The target is a ParB/Sulfiredoxin domain-containing protein from Thermococci.

Target sequence: MDDIILITREKTFEKAKHIKKENELVYGVEFELTMEYLPLNILIPTQWELNEAKLLVVLQEIKHGYDAPIIVLDYKGRYYVLDGHHRAFALKKLGFSQVECIILKPTKDVEIKIEESVKRVGLKSLDDIKIVRDRG

Starting minibinder: MAKPDFSGDELVLRVRYDGIDAEVYLSPDAVVINFFEDPDDGPRGYLPPVQIDPNMSPEEKRRRARELAEKVIPRTVRRLREFGDDARFR

A model of the two together, with the target as the first chain:
């Protein structure tokens, strides 16, 4: 119940390959995976709430060397977080300026409604995410 | 506390696949699939919304949404069971 498990660095790369395949199935085009450090301030979240207990564990583990990239979509030059919201939020609150990213990008033009989706819930930056106690 | 408002979207399908619940929503021009990986957490979208032709009839839009869900949900559920969210309760 109070045990929280963090994804390992190795498992993050495996997860990104699965997300790539899922997006290729959905959109009918190939996506590529690349690796880059990106500024935290340009990342657009796709999740509007984070669990406080999970965040506190992530914060503590980062201070002790936890290191796993986040997974983002590069869509028309904007970067949307697909996985790793707790890590990204935590790094920003700890004062980091950038984060290691696994970047998923379509290799051909394709219509993806991610910009409309995040605008609908008012998400522009990691600072827009609300921290909630979940067991209420 | 405020949460995202999906009140304008139609719930087309609610299914449980391999222990994980999924809800499929339809807006005039998109399909959204939310997954409930942890019963104590709210829903999450693990895929970007998928565009559909807004000029389709409502019945055609529902059929398209169900076809997409049948294709995607098994793969996403398998991934969620194998890897989970970026941090998960045991």
């Amino acid at each position: 119940m109070d045990d929280i498990i963090l994804i390992t660095r190795e498992k993050t790369f495996e997860k990104a390959k699965h997300i790539k395949k899922e997006n290729e199935l959905v959109y009918g085009v190939e996506f590529e995976l690349t690796m880059e450090y990106l500024p935290l301030n340009i990342l657009i979240p796709t999740q509007w709430e984070l669990n406080e207990a999970k965040l506190l564990v992530v914060l503590q583990e980062i201070k002790h060397g936890y290191d796993a990239p986040i997974i983002v979509l590069d869509y028309k030059g904007r970067y949307y977080v697909l996985d790793g919201h707790h890590r990204a939020f935590a790094l920003k609150k700890l004062g980091f300026s950038q984060v290691e990213c696994i970047i998923l990008k379509p290799t051909k033009d394709v219509e993806i409604k991610i910009e409309e989706s995040v605008k609908r819930v008012g998400l522009k930056s990691l600072d827009d995410i609300k921290i909630v106690r979940d067991r209420g | 506390m405020a949460k995202p408002d999906f009140s304008g979207d139609e719930l087309v399908l609610r299914v449980r696949y391999d222990g994980i619940d999924a809800e499929v929503y339809l807006s005039p021009d998109a399909v959204v699939i939310n997954f409930f990986e942890d019963p104590d957490d709210g829903p999450r979208g693990y895929l970007p919304p998928v565009q559909i032709d807004p000029n389709m009839s409502p019945e055609e839009k529902r059929r398209r949404a169900r076809e997409l869900a049948e294709k995607v949900i098994p793969r996403t559920v398998r991934r969620l069971r194998e890897f989970g969210d970026d941090a998960r309760f045991r």

All structures and binding outcomes here are computed predictions, with no measurements behind them.

## Design 1

The substitutions are R75→A/R88→Y. The binder's helical R75 grazes target K21, E22 and L25, while R88, in its tail, pairs backbones with target I5. This form is predicted to grip the target more tightly and becomes the reference.

A75 stays peripheral, Y88 has no steady contact, and binder F89 gains target D134. These contacts do not readily explain the gain.

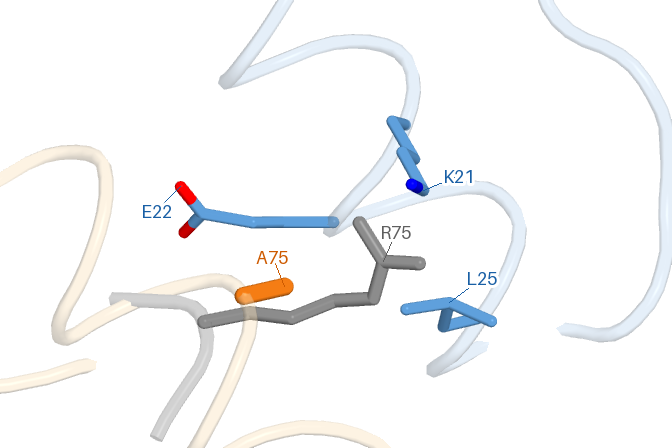
R75→A beside target K21, E22 and L25, with the old side chain gray, the new one orange and target residues blue. Here and below, any dashes link polar atoms that lie close in one sampled model; some don't hold up in repeat predictions, and the text doesn't count them.

## Design 2

K3→F/V72→F/A75→G changes a loop lysine against target W48, a helical valine against target V26, and the peripheral alanine. The computed binding call is a large loss, so the reference stands.

The binder cannot be placed reliably. Phenylalanine may crowd target V26, and glycine may loosen the helix.

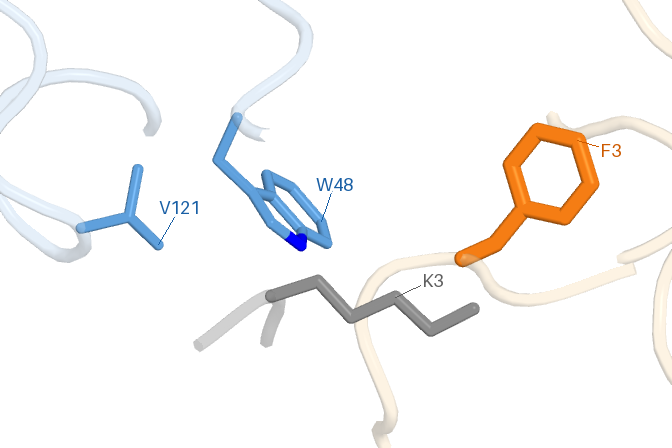
K3→F laid onto the earlier pose, near target W48 and V121.

## Design 3

V50→R/F89→N replaces loop residues resting on target V26 and on target N51 and D134, respectively. The prediction flags a possible affinity loss, and neither is kept.

In a shifted pose, R50 hydrogen-bonds to the backbone of target V26 and Y27, and N89 makes backbone hydrogen bonds with target D83 and H86. These may not repay the loss of two hydrophobic side chains.

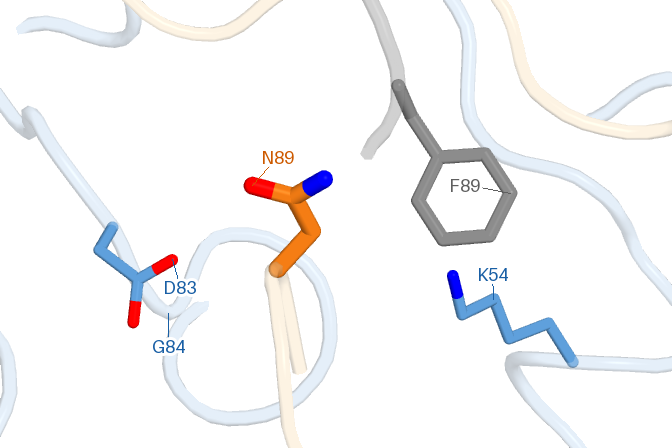
F89→N near target K54, D83 and G84, with the old binder laid onto the new pose.

## Design 4

In M1→V/G45→W, the old methionine brushes target K130 and the loop glycine has no stable partner. This form grips more tightly in the model and becomes the reference.

The pose shifts, V1 settles against target W48, and binder L47 meets target V26. The added hydrophobic contact may help, although W45 has no steady partner in this pose.

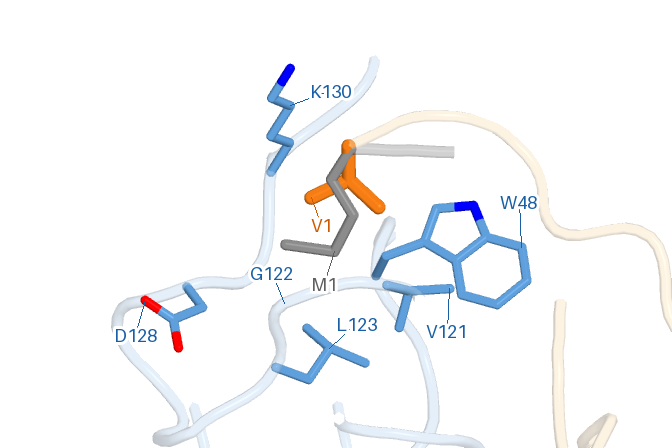
M1→V among target W48, V121, G122, L123, D128 and K130.

## Design 5

D41→S/P43→T alters two loop residues with no lasting target contact. The predicted binding call is a loss, leaving the reference unchanged.

Neither new residue engages, while binder L47 loses target V26 and binder P48 loses target K113 and I114. The effect may come through loop shape.

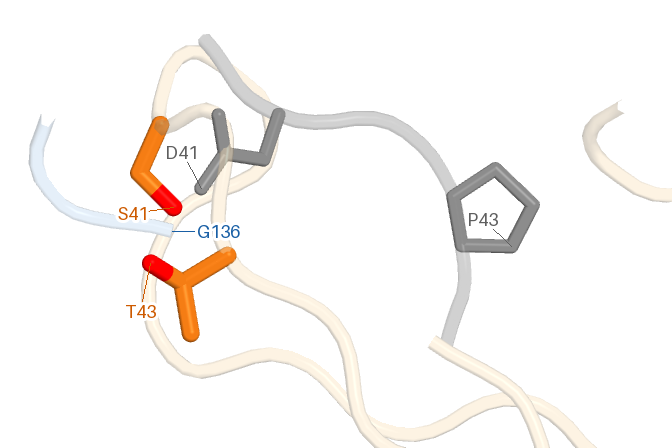
D41→S/P43→T with target G136.

## Design 6

E37→Y/D85→S/Y88→E replaces two loop acids lacking steady contacts and a tyrosine that skims target T46 and Q47. The model flags a possible affinity gain, and all three enter the reference.

The pose shifts. E88 restores backbone pairing with target I5, S85 lightly touches target K15, K54 and D83, and Y37 stays free. Binder D9 gains a salt bridge to target R120. The tail may sit better, but no substitution can be credited alone.

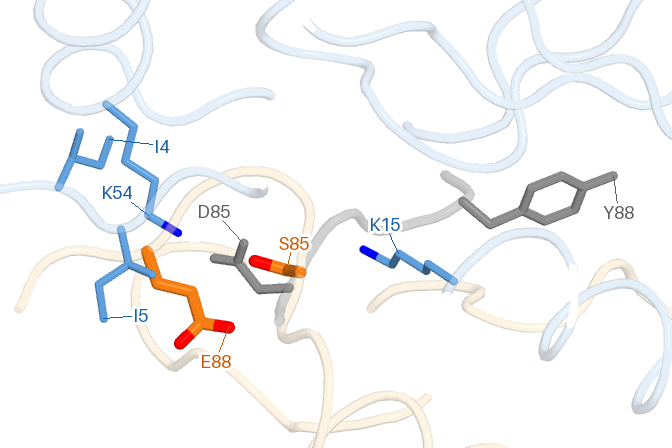
Y88→E/D85→S near target I4, I5, K15 and K54, with the old binder laid onto the new pose.

## Design 7

R44→H/Y46→L changes the central loop, where R44 lies against target Q47 and Y46 grazes target E22. This form is predicted to grip far less tightly and is dropped.

H44 still meets target Q47, and L46 has no steady partner. Contacts from binder A30 to target K113 and binder P48 to target L82 disappear, suggesting a wider disturbance.

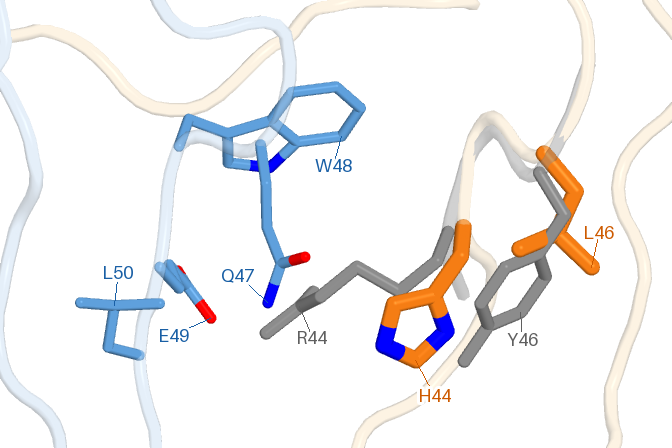
R44→H/Y46→L with target Q47, W48, E49 and L50.

## Design 8

D41→S/R44→H replaces an aspartate that now forms a salt bridge with target K54, along with the arginine on target Q47. The computed call is a large binding loss, and the reference holds.

H44 touches target Q47 and E49, while S41 only brushes the surface. Losing the salt bridge plausibly contributes.

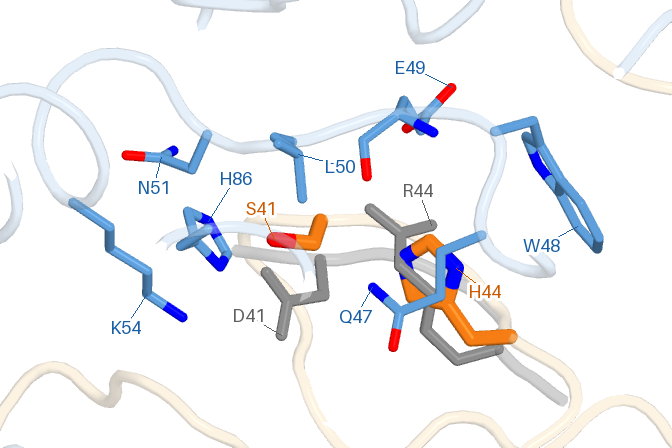
R44→H/D41→S near target Q47, E49, N51 and K54.

## Design 9

R44→H/Y46→L/R79→I combines the loop pair from design 7 with a helix substitution. R79 lies across target K15, H18, I19 and E22, forming a salt bridge with the last. The prediction flags a possible affinity loss, so none carries forward.

I79 keeps the packing without the bridge. H44 hydrogen-bonds to target Q47, and L46 reaches target I19 and N23, which may explain why the loss is milder than in design 7.

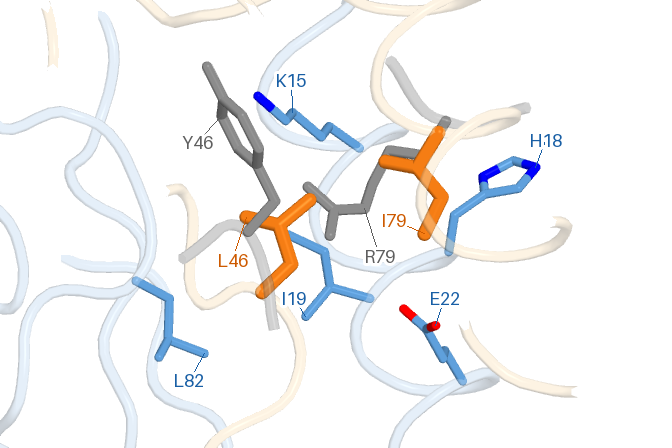
R79→I/Y46→L with target K15, H18, I19, E22 and L82.

## Design 10

In D40→S/K71→V, the loop aspartate has a backbone hydrogen bond with target N51, and the helical lysine leans on target L25. The modelled grip is much weaker, and the pair is discarded.

S40 meets target R135 instead, and V71 retains target L25. Binder L47 and P48 lose target V26 and L82, respectively, so the central loop may be less well anchored.

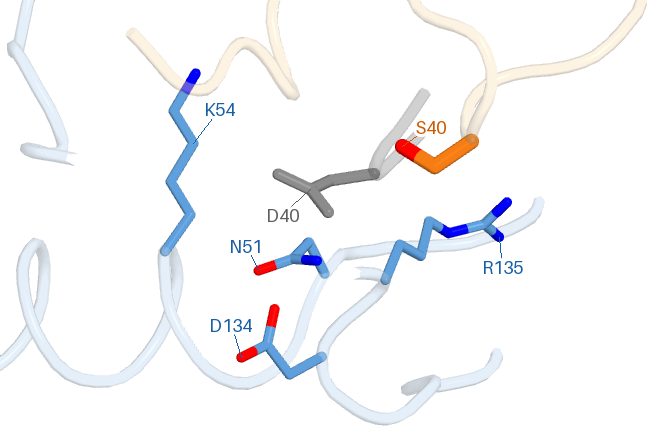
D40→S near target N51, K54, D134 and R135.

## Design 11

P43→R/V50→F/F89→D changes three loop residues. P43 grazes target W48, V50 rests on target V26, and F89 contacts target D2, A53 and K54. The predicted binding call is a large loss, and the reference stays.

R43 pairs backbones with target W48, and F50 covers target V26 and Y27. However, R43 approaches target R135 and D89 approaches target D83. Like-charge repulsion and lost aromatic packing probably outweigh the additions.

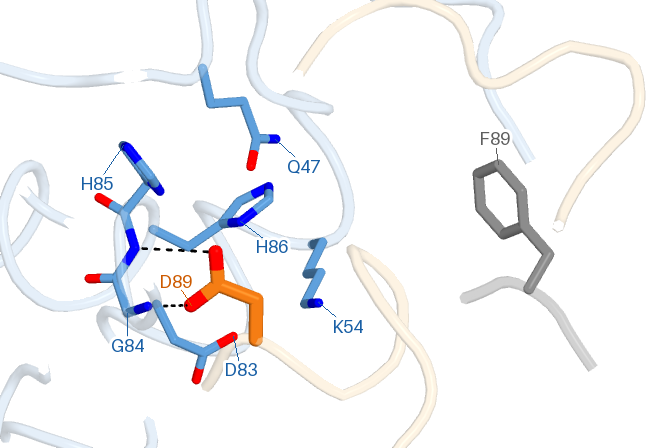
F89→D near target K54, D83 and H86, with the old binder laid onto the new pose.

## Design 12

In F6→D/W45→Y, loop residue F6 skims target W48, R120 and V121, while W45 now nestles against target T46, W48, S117 and V121. The model flags a possible large affinity loss, and both are rejected.

The pose moves, neither replacement holds a contact, and binder P4 loses target W48 and V121. This patch may need tryptophan's broader ring, though the added charge could also matter.

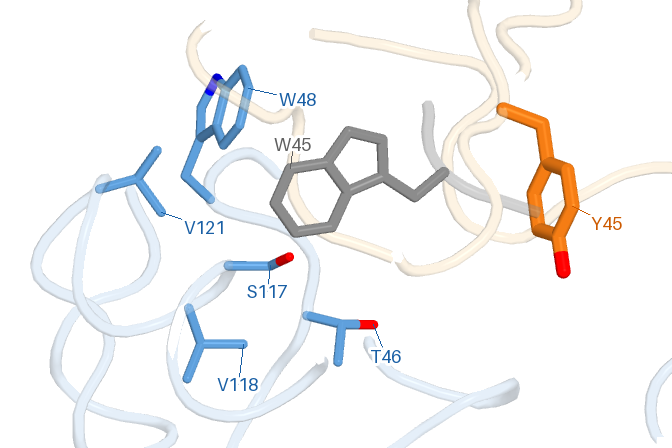
W45→Y with target T46, W48, S117, V118 and V121.

## Design 13

D29→W/P48→M/R79→E replaces the salt-bridge partners of target K113 and E22, plus a loop proline on target L82 and I114. This form is expected to grip far less tightly and is set aside.

No reliable pose emerges. E79 could repel target E22, and the bulkier loop residues may fit poorly.

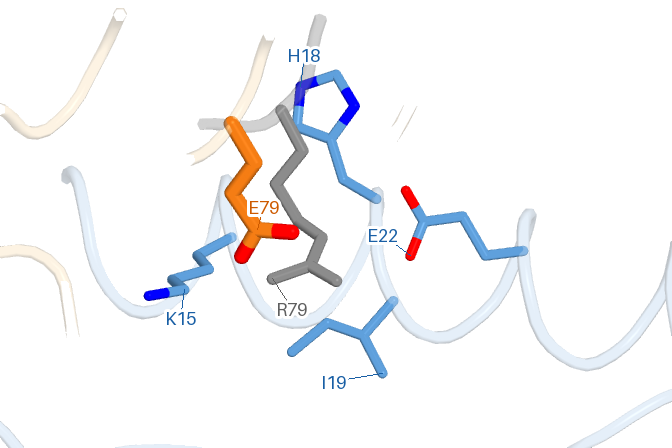
R79→E with target K15, H18, I19 and E22.

## Design 14

A30→D/R79→I changes a strand alanine against target K113 and the arginine paired with target E22. The computed binding call is a loss, so the reference remains.

D30 gains a salt bridge to target K113, while I79 keeps its packing but cannot bridge to target E22. The trade appears unfavorable, perhaps also because binder W45 loses target V121 and binder P48 loses target L82.

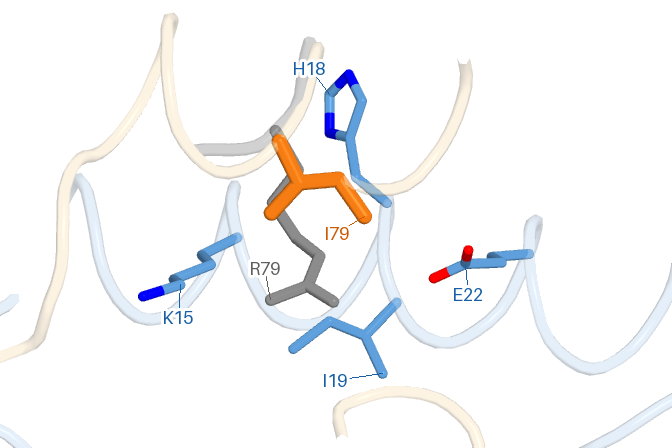
R79→I beside target K15, H18, I19 and E22.

## Design 15

In V1→I/V72→W/R79→E, V1 touches target G122 and pairs backbones with target D128, while V72 and R79 face target V26 and E22. The prediction flags a possible large affinity loss, and none is retained.

The binder's placement is again uncertain. Crowding at position 72 and charge reversal at 79 are plausible causes, echoing designs 2 and 13.

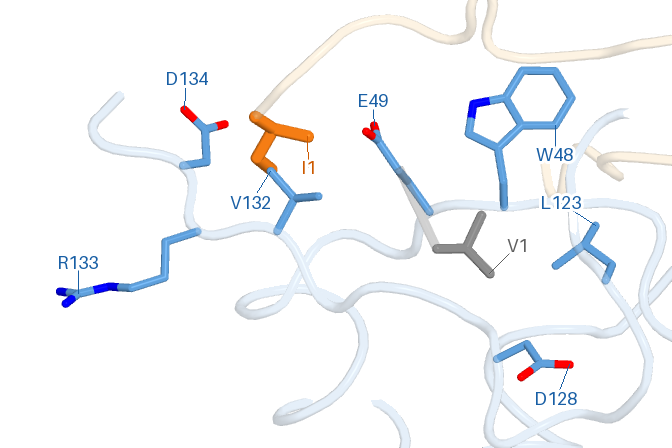
V1→I laid onto the earlier pose, near target W48, L123 and D128.

## Design 16

D5→S/F6→Y/Y46→N alters loop residues with only glancing contacts: D5 with target R120, F6 with target W48, R120 and V121, and Y46 with target E22. The predicted grip is far weaker, and the reference is unchanged.

No replacement makes a steady contact, and binder V1 and D9 lose their packing on target D128 and salt bridge to target R120, respectively. The old residues' light contacts do not explain so large a loss.

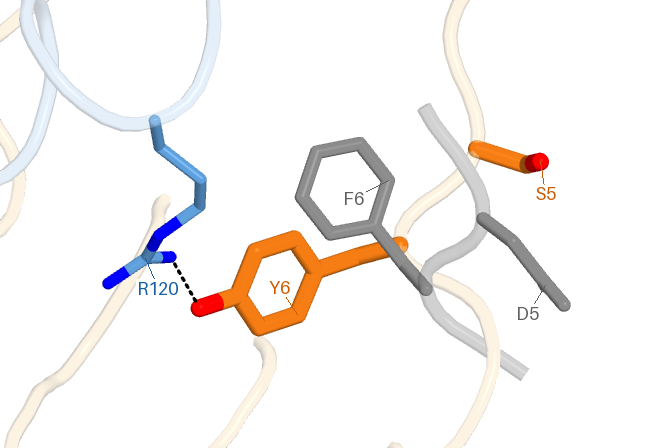
F6→Y/D5→S near target R120, with the old binder laid onto the new pose.

## Final design and target preferences

Design 6 is the best overall, with far better predicted binding than the start and a confidently modelled interface. It carries M1→V/E37→Y/G45→W/R75→A/D85→S/R88→E.

Final sequence: VAKPDFSGDELVLRVRYDGIDAEVYLSPDAVVINFFYDPDDGPRWYLPPVQIDPNMSPEEKRRRARELAEKVIPATVRRLREFGSDAEFR

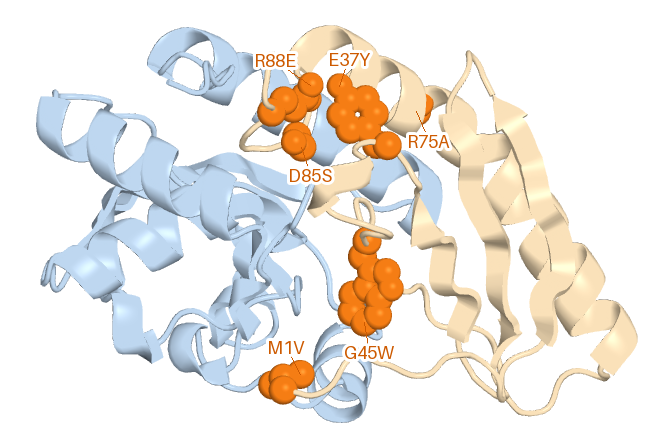
The final complex, with the target pale blue, the binder pale orange and side chains that differ from the start as orange spheres.

The predictions favor aliphatic side chains at binder positions 47, 50, 68 and 72 around target V26. Further along that target helix, binder R79 supplies packing and a positive charge for target E22, while binder F83 covers target K15 and H18.

In the loops, they favor hydrophobic rings: P4 and W45 on target W48 and V121, and P48 on target L82 and I114. Binder acids meet the target's bases, with D9 at R120, D29 at K113, and D38 and D41 at K54. At the binder's ends, V1, E88 and R90 pair backbones with target D128, I5 and D3, and F89 adds aromatic packing.

Because substitutions come in groups, individual preferences remain inferences. The predictions disfavor aromatic bulk at binder position 72, an acid at 79, small polar residues at 89, and central-loop changes that pull P48 off its hydrophobic partners.